# Fitting a minibinder to a Chloroflexota ester cyclase

The starting design is a 93-residue minibinder that lays its second helix across an ester cyclase from Chloroflexota.

Target sequence, possibly one domain of the protein: MVSQHKSAKITYQENLQVIQAFFESHDPVSFFAEDAEFYDMSQPEPLRGREAIGAMMHMMYQEAFSDARPESQGLMAGENAVVAEFIFHGKNTGSLMGAPPTSKTVAVPMIAVYEVEGSKIQRARLYYDSATMGRQLGLIE

Starting binder: MSLSERARELIEEYGDRRRSLVRDPERGQSLNMAIGYLEMIKTLGPHSRGEELPEETVRRIEEALEEVKELLSAEEPDYERALEVAREAARLL

This is the structural model for those sequences.
Amino acid sequence: MVSQHKSAKITYQENLQVIQAFFESHDPVSFFAEDAEFYDMSQPEPLRGREAIGAMMHMMYQEAFSDARPESQGLMAGENAVVAEFIFHGKNTGSLMGAPPTSKTVAVPMIAVYEVEGSKIQRARLYYDSATMGRQLGLIE
Amino acid sequence: MSLSERARELIEEYGDRRRSLVRDPERGQSLNMAIGYLEMIKTLGPHSRGEELPEETVRRIEEALEEVKELLSAEEPDYERALEVAREAARLL
């Protein structure tokens, strides 16, 4: 019988590859587990399930912002999670949360913690400065 | 106590304070980002990239976490400085 022991370094590399692929994917929703949870830590309620997460991602990456993209500032794997520092870029050319487009460009620093199991994201927590984003959009002072 | 446990305690003690800062969103968002860096330390420490951190690095992060605690527990908390200290500590991972 062969025990499938991996060194921690190999496991960390596999986790990094999942999240790197996720950031580069044309179908990022597929990287979430069916029952995944997504916590936007600037919002009171998490999103539960791939469908809800997909709706949020479509709003942010397909509808509200043209050319929306994360600019990686670093990925670092832990044993069962990957931490990403990135800048969210986009031009607000579509409706965001029912508000009309502003034509403004955003560049918002973000930190995300992705818990990875079985090559899927099981839980994500996103931290960012929503006041800075609001100011960049011209919606607050 | 491990780096992860130390970071977890700070997140638990101070993370919900964001709700009391609604009238001061600059401070609230500084705290939110500081908690993000503490999550990084909780998630990764005391290891990075599958290897244990050097003892000196662990000591430096421990000192930074204690400074964050002092800044957040002060009578007049300094959320911007807490963010800076947490960010610098996370860079050592």

Along that helix, Met33, Ile35, Met40, Thr43 and Leu44 rest on a largely hydrophobic surface that includes the target's Met76, Val83, Ile111 and Tyr127. The binder's Gln29, Asn32, Tyr37 and Glu39 add hydrogen bonds.

All structures and binding effects here are computed estimates that would need confirming by experiment. Each candidate carries one change to the binder and is compared with the reference, the best design up to that point.

## 1. p.Thr43His

Thr43, in the second helix, lies against the target's Ala81 and Val83. Is p.Thr43His a predicted gain, loss or wash?

A wash, so threonine stays. Histidine keeps the target's Ala81 and trades Val83 for Val113, apparently an even exchange.

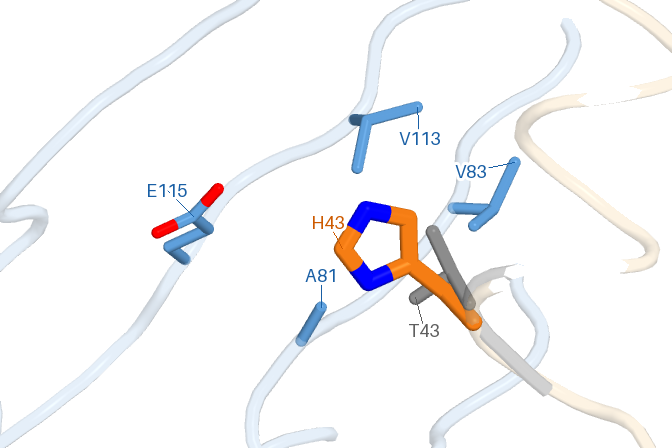
The site of p.Thr43His, with the old side chain gray, the new one orange, and target residues including Ala81, Val83 and Val113 blue. These views use one predicted model apiece and draw its polar contacts as dashes; only those that persist from model to model count as bonds in the text.

## 2. p.Arg49Asn

Arg49 sits in a loop and leans on the target's Met76. What is p.Arg49Asn likely to do to binding?

It is predicted to enhance it, and this candidate becomes the reference. Asn49 hydrogen-bonds to the backbone of the target's Ala77, including a backbone-to-backbone link, while the binder's Glu51 gains a salt bridge with the target's Lys9. The short amide probably lets the loop settle against the strand.

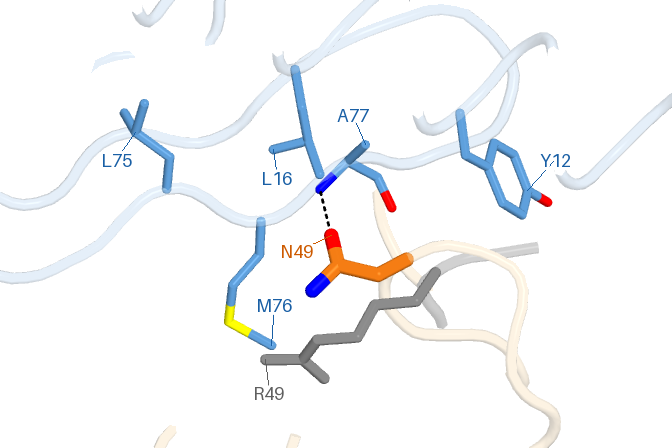
The p.Arg49Asn change beside the target's Met76 and Ala77.

## 3. p.Met40Leu

Met40, in the middle of the second helix, touches the target's Val83, Glu85 and Ile111. Is this binder improved by p.Met40Leu?

It appears not: predicted binding worsens sharply. Leucine touches the target's Met76 and Val83 but loses Glu85 and Ile111, and the binder's Asn49 loses its backbone-to-backbone bond. A branched side chain seems unable to match methionine's flexible reach.

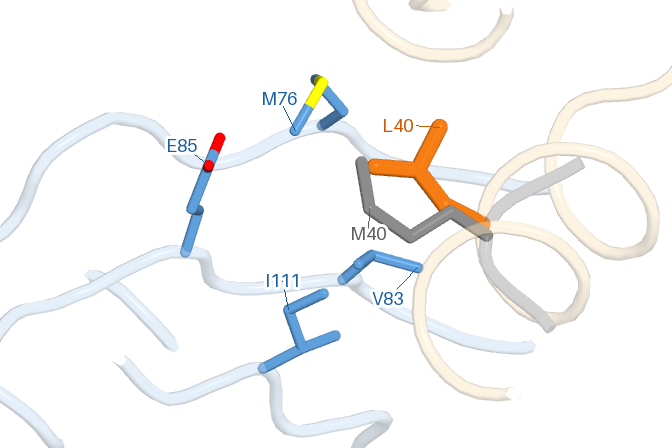
The p.Met40Leu change among the target's Met76, Val83, Glu85 and Ile111.

## 4. p.Ile35Val

Ile35 rests on the target's Tyr127 from the second helix. Could you tell me whether p.Ile35Val improves affinity?

No, computed affinity is steady, and isoleucine is kept. Valine still meets the same ring, suggesting that the extra carbon contributes little.

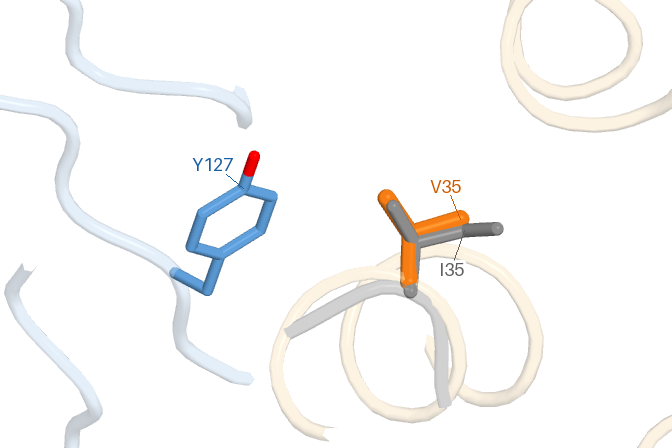
The p.Ile35Val change next to the target's Tyr127.

## 5. p.Leu44Ile

Leu44, late in the second helix, covers the target's Met76, Ala77 and Val83. Is the p.Leu44Ile candidate an improvement over the reference?

Yes, a predicted improvement, and it is carried forward. Isoleucine keeps the same partners, while the binder's Leu93 now meets the target's Met76 and the binder's Glu39 hydrogen-bonds to the target's Tyr127. Moving the branch point may seat the binder more snugly.

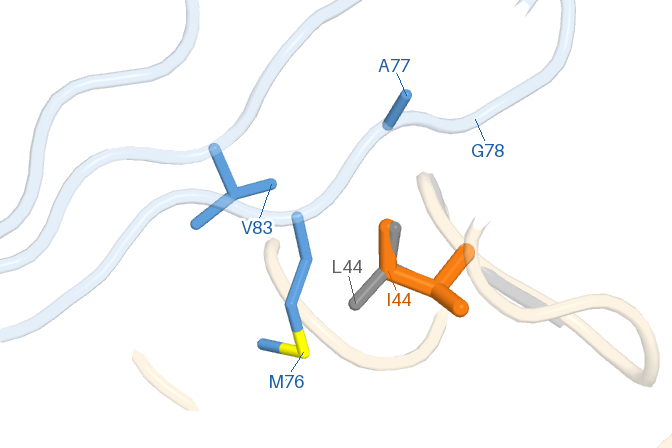
The p.Leu44Ile change with the target's Met76, Ala77 and Val83.

## 6. p.Met40Leu

With Ile44 beside it, Met40 still contacts the target's Val83, Glu85 and Ile111. How does p.Met40Leu compare with the reference in this setting?

Its predicted affinity falls far short. Leucine holds the target's Val83 and Glu85 but again misses Ile111. That loss is common to both leucine candidates, making it a plausible cause.

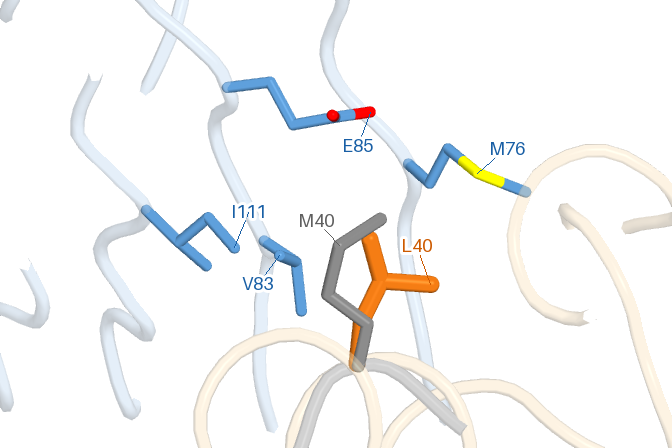
The p.Met40Leu change facing the target's Val83, Glu85 and Ile111.

## 7. p.Gln29Leu

Gln29, early in the second helix, lies along the target's loop residue Asp129 and helical Ser130 and Ala131, hydrogen-bonding to the side chain and backbone of Ser130. Does p.Gln29Leu come out as a gain, a loss or a wash?

A large predicted loss. Leucine still touches the target's Asp129 and Ala131 but cannot make those bonds, and the binder's Asn32 lets go of the target's Ser42. This spot appears to need a polar partner.

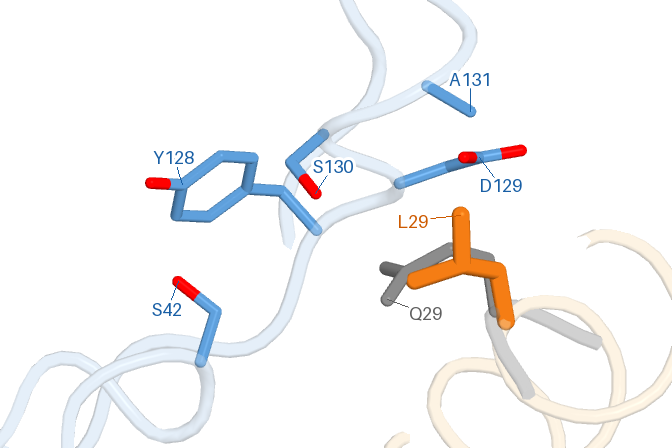
The p.Gln29Leu change near the target's Asp129, Ser130 and Ala131.

## 8. p.Leu93Val

Leu93, the binder's last residue, rests on the target's Met76. What would p.Leu93Val do to binding?

It is expected to diminish it. Valine only grazes that methionine, and the binder's Met40 slips off the target's Glu85. The shorter side chain probably cannot span the gap.

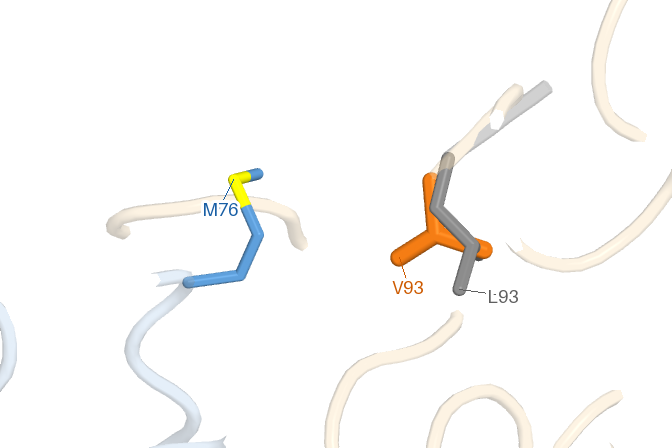
The p.Leu93Val change opposite the target's Met76.

## 9. p.Arg18Tyr

Arg18, in the first helix, now only brushes the target's Ser42. Does p.Arg18Tyr improve the binder?

Apparently not, as modelled binding weakens. Tyrosine lies against the target's Met41 and Ser42, so it makes more contact than arginine does. The contacts do not explain this result.

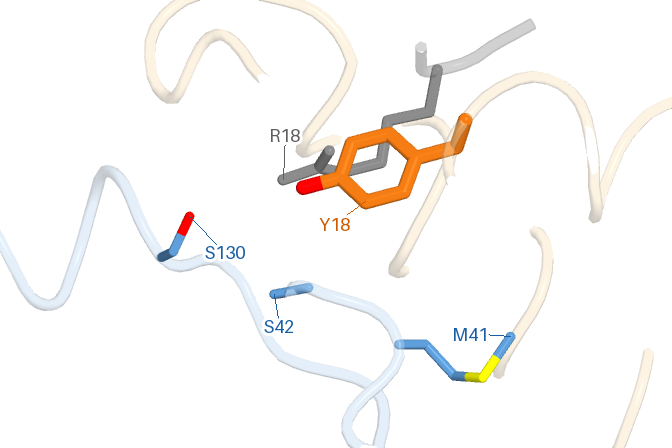
The p.Arg18Tyr change by the target's Met41 and Ser42.

## 10. p.His47Gly

His47, in the loop after the second helix, sits against the target's Tyr12. Might p.His47Gly raise affinity?

No, predicted affinity drops. Glycine makes only glancing contact with the target's Tyr12 and Ala77. Removing the ring likely costs useful packing and may loosen the loop.

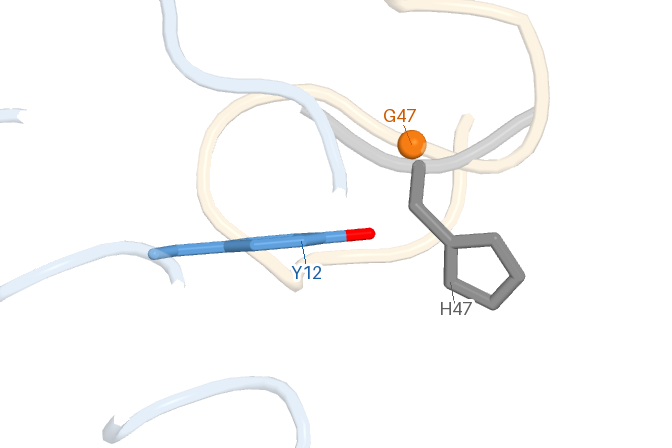
The p.His47Gly change beside the target's Tyr12.

## 11. p.Asn49Glu

Asn49 ties the same loop to the backbone of the target's Ala77. Is p.Asn49Glu an advance on the reference?

No, it is a predicted step backward. Glutamate loses those hydrogen bonds and merely skims the target's Lys9, Tyr12, Leu16 and Ala77. Like the original arginine, it may be too long to suit this spot.

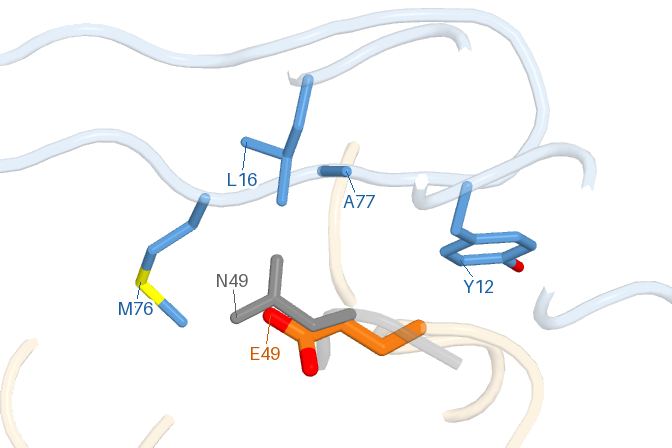
The p.Asn49Glu change near the target's Tyr12, Leu16 and Ala77.

## 12. p.Gly36Trp

Gly36, in the second helix, is in faint contact with the target's Ile111 and Tyr127. How does p.Gly36Trp measure up to the reference?

It falls far below it in predicted binding. The candidate cannot be placed reliably on the target, so its contacts are unknown. Most likely the bulky indole has no room where the helix passes so close.

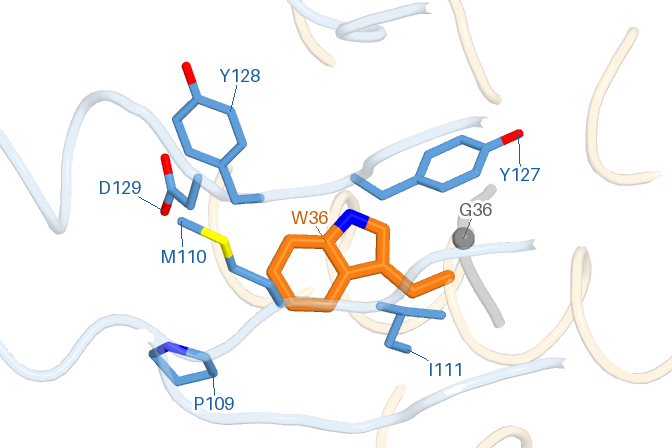
The p.Gly36Trp change with the target's Ile111, Tyr127 and Tyr128.

## 13. p.Gly36Ala

The reference still has Gly36 hovering over the target's Ile111 and Tyr127. Gain, loss or wash for p.Gly36Ala?

A computed wash, and glycine remains. Alanine and the binder's Met33 both gain packing on the target's Tyr127, but the binder's Asn32 loses its hydrogen bonds to the target's Ser42 and Tyr128. A methyl group seems to fit, with the gains and losses cancelling.

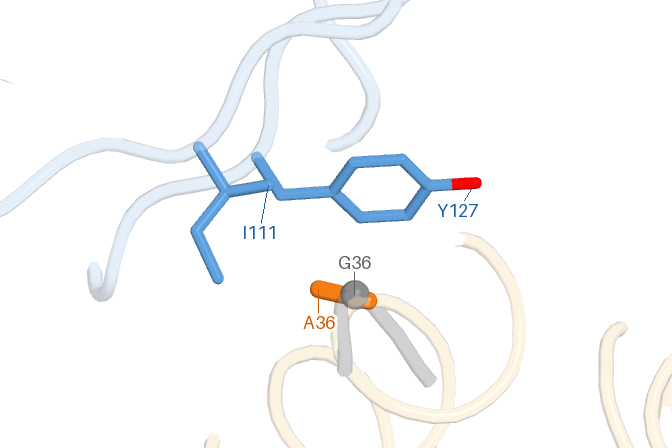
The p.Gly36Ala change over the target's Ile111 and Tyr127.

## 14. p.Glu39Gly

From the second helix, Glu39 touches the target's Val113 and Tyr127, forms a salt bridge with Arg125 and hydrogen-bonds to Tyr127. What effect is p.Glu39Gly likely to have?

Predicted binding diminishes. Glycine keeps no lasting contact with the target, so the loss probably reflects both the missing charge and the missing packing.

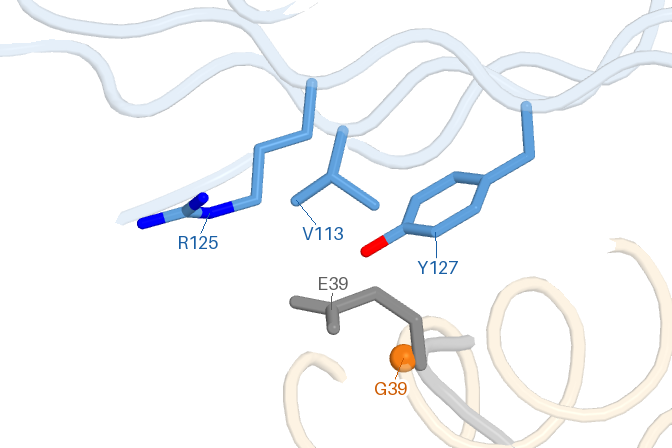
The p.Glu39Gly change facing the target's Val113, Arg125 and Tyr127.

## 15. p.Arg18Gln

Arg18 remains at the edge of the target's Ser42. Is the binder any better for p.Arg18Gln?

It appears not: predicted binding is about the same, and arginine stays. Glutamine skims the target's Met41 and Tyr127. Elsewhere, the binder's Val22 gains contact with the target's Ser42 and the binder's Glu26 loses its salt bridge to the target's Arg135, perhaps a balanced trade.

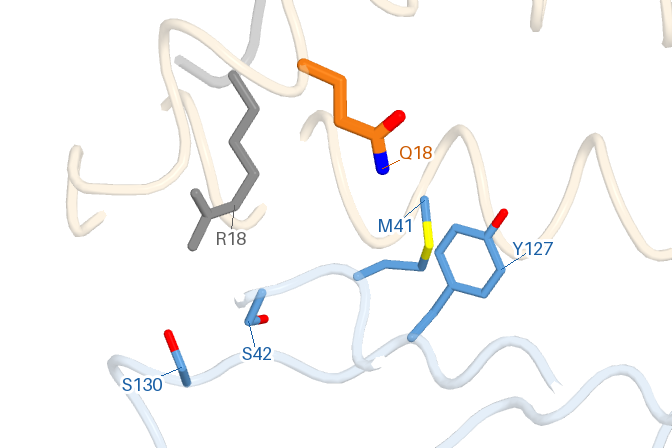
The p.Arg18Gln change near the target's Met41, Ser42 and Tyr127.

## 16. p.His47Glu

His47 sets its ring against the target's Tyr12. Would p.His47Glu increase affinity?

No, computed affinity falls. Glutamate hydrogen-bonds to that tyrosine but gives up the packing. Together with the glycine result, this suggests that the ring contact is what counts.

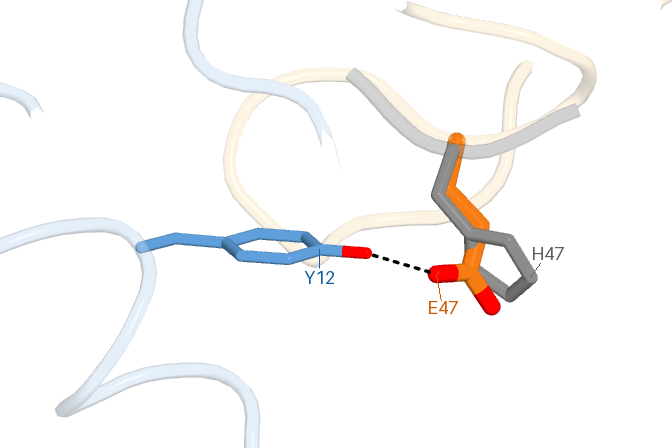
The p.His47Glu change next to the target's Tyr12.

## 17. p.Glu39Gln

Glu39 pairs with the target's Arg125 and also engages Val113 and Tyr127. Does p.Glu39Gln improve on the reference?

No, it is modelled as a step back. Glutamine keeps the packing and hydrogen bond with the target's Tyr127 but loses Arg125 and Val113. Because the amide is nearly the same size as the acid, the missing charge is the likely cause.

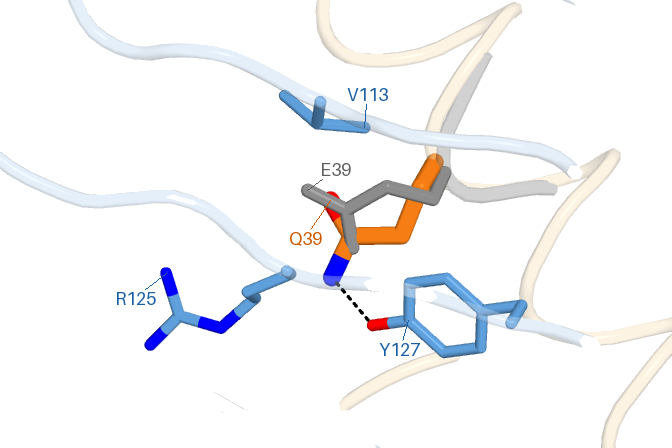
The p.Glu39Gln change among the target's Val113, Arg125 and Tyr127.

## 18. p.Glu39Asp

Glu39 still links the target's Val113, Arg125 and Tyr127. How does p.Glu39Asp compare with the reference?

It outperforms it in predicted affinity and becomes the new reference. Aspartate keeps all of these contacts, salt bridge and hydrogen bond included, and the binder's Met33 gains packing on the target's Tyr127. The shorter acid may make the same interactions while giving up less freedom of motion.

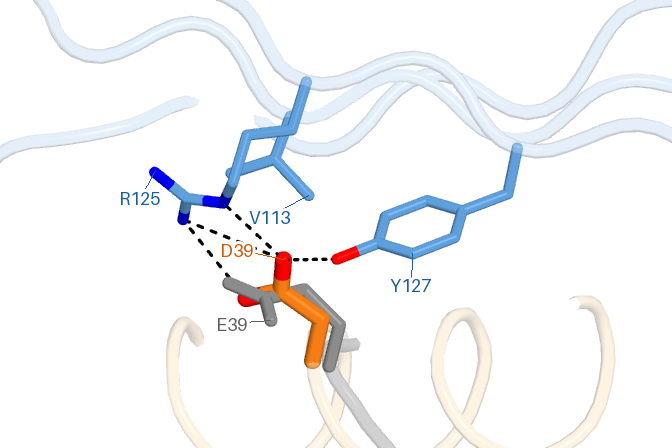
The p.Glu39Asp change with the target's Val113, Arg125 and Tyr127.

## 19. p.Leu93Ile

At the binder's tail, Leu93 leans on the target's Met76. Is p.Leu93Ile a gain, a loss or a wash?

A predicted wash, so leucine is retained. Isoleucine maintains the contact that valine nearly loses, suggesting that size matters more here than branching.

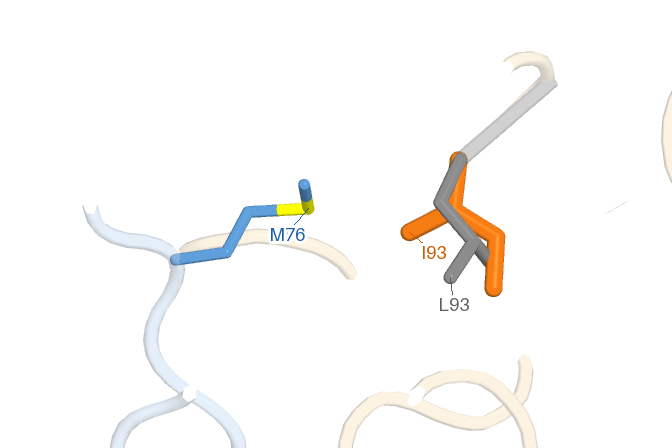
The p.Leu93Ile change against the target's Met76.

## What does this target want from a binder?

The best design combines p.Arg49Asn, p.Leu44Ile and p.Glu39Asp. It is predicted to bind far better than the starting design, with a confidently modelled interface.

Final binder: MSLSERARELIEEYGDRRRSLVRDPERGQSLNMAIGYLDMIKTIGPHSNGEELPEETVRRIEEALEEVKELLSAEEPDYERALEVAREAARLL

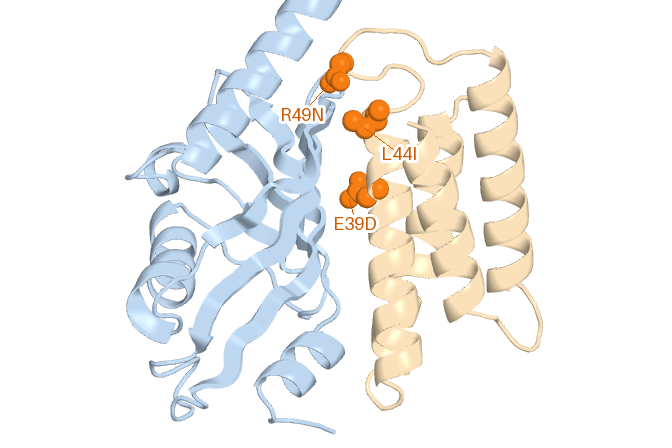
The final complex, with the target pale blue, the binder pale orange, and side chains that differ from the start as orange spheres.

The predictions favor a close-lying helix with hydrophobic side chains of the right shape. Binder position 40 prefers methionine, reaching the target's Ile111, and position 44 prefers isoleucine over the target's Met76, Ala77 and Val83. Leucine or isoleucine at binder position 93 covers the target's Met76, while position 36 should stay as small as glycine or alanine.

Around that core, the predictions favor specific partners: the binder's Gln29 for the target's Ser130, a short acid at binder position 39 for the target's Arg125 and Tyr127, the binder's His47 for the target's Tyr12, and the binder's Asn49 for the backbone of the target's Ala77. Binder positions 35 and 43 tolerate the alternatives tried.

The costliest predicted changes to the binder are leucine at 29 or 40 and tryptophan at 36. Also disfavored are an uncharged residue at 39, glycine or glutamate at 47, a long charged side chain at 49, valine at 93, and tyrosine at 18, where extra contact comes with weaker predicted binding.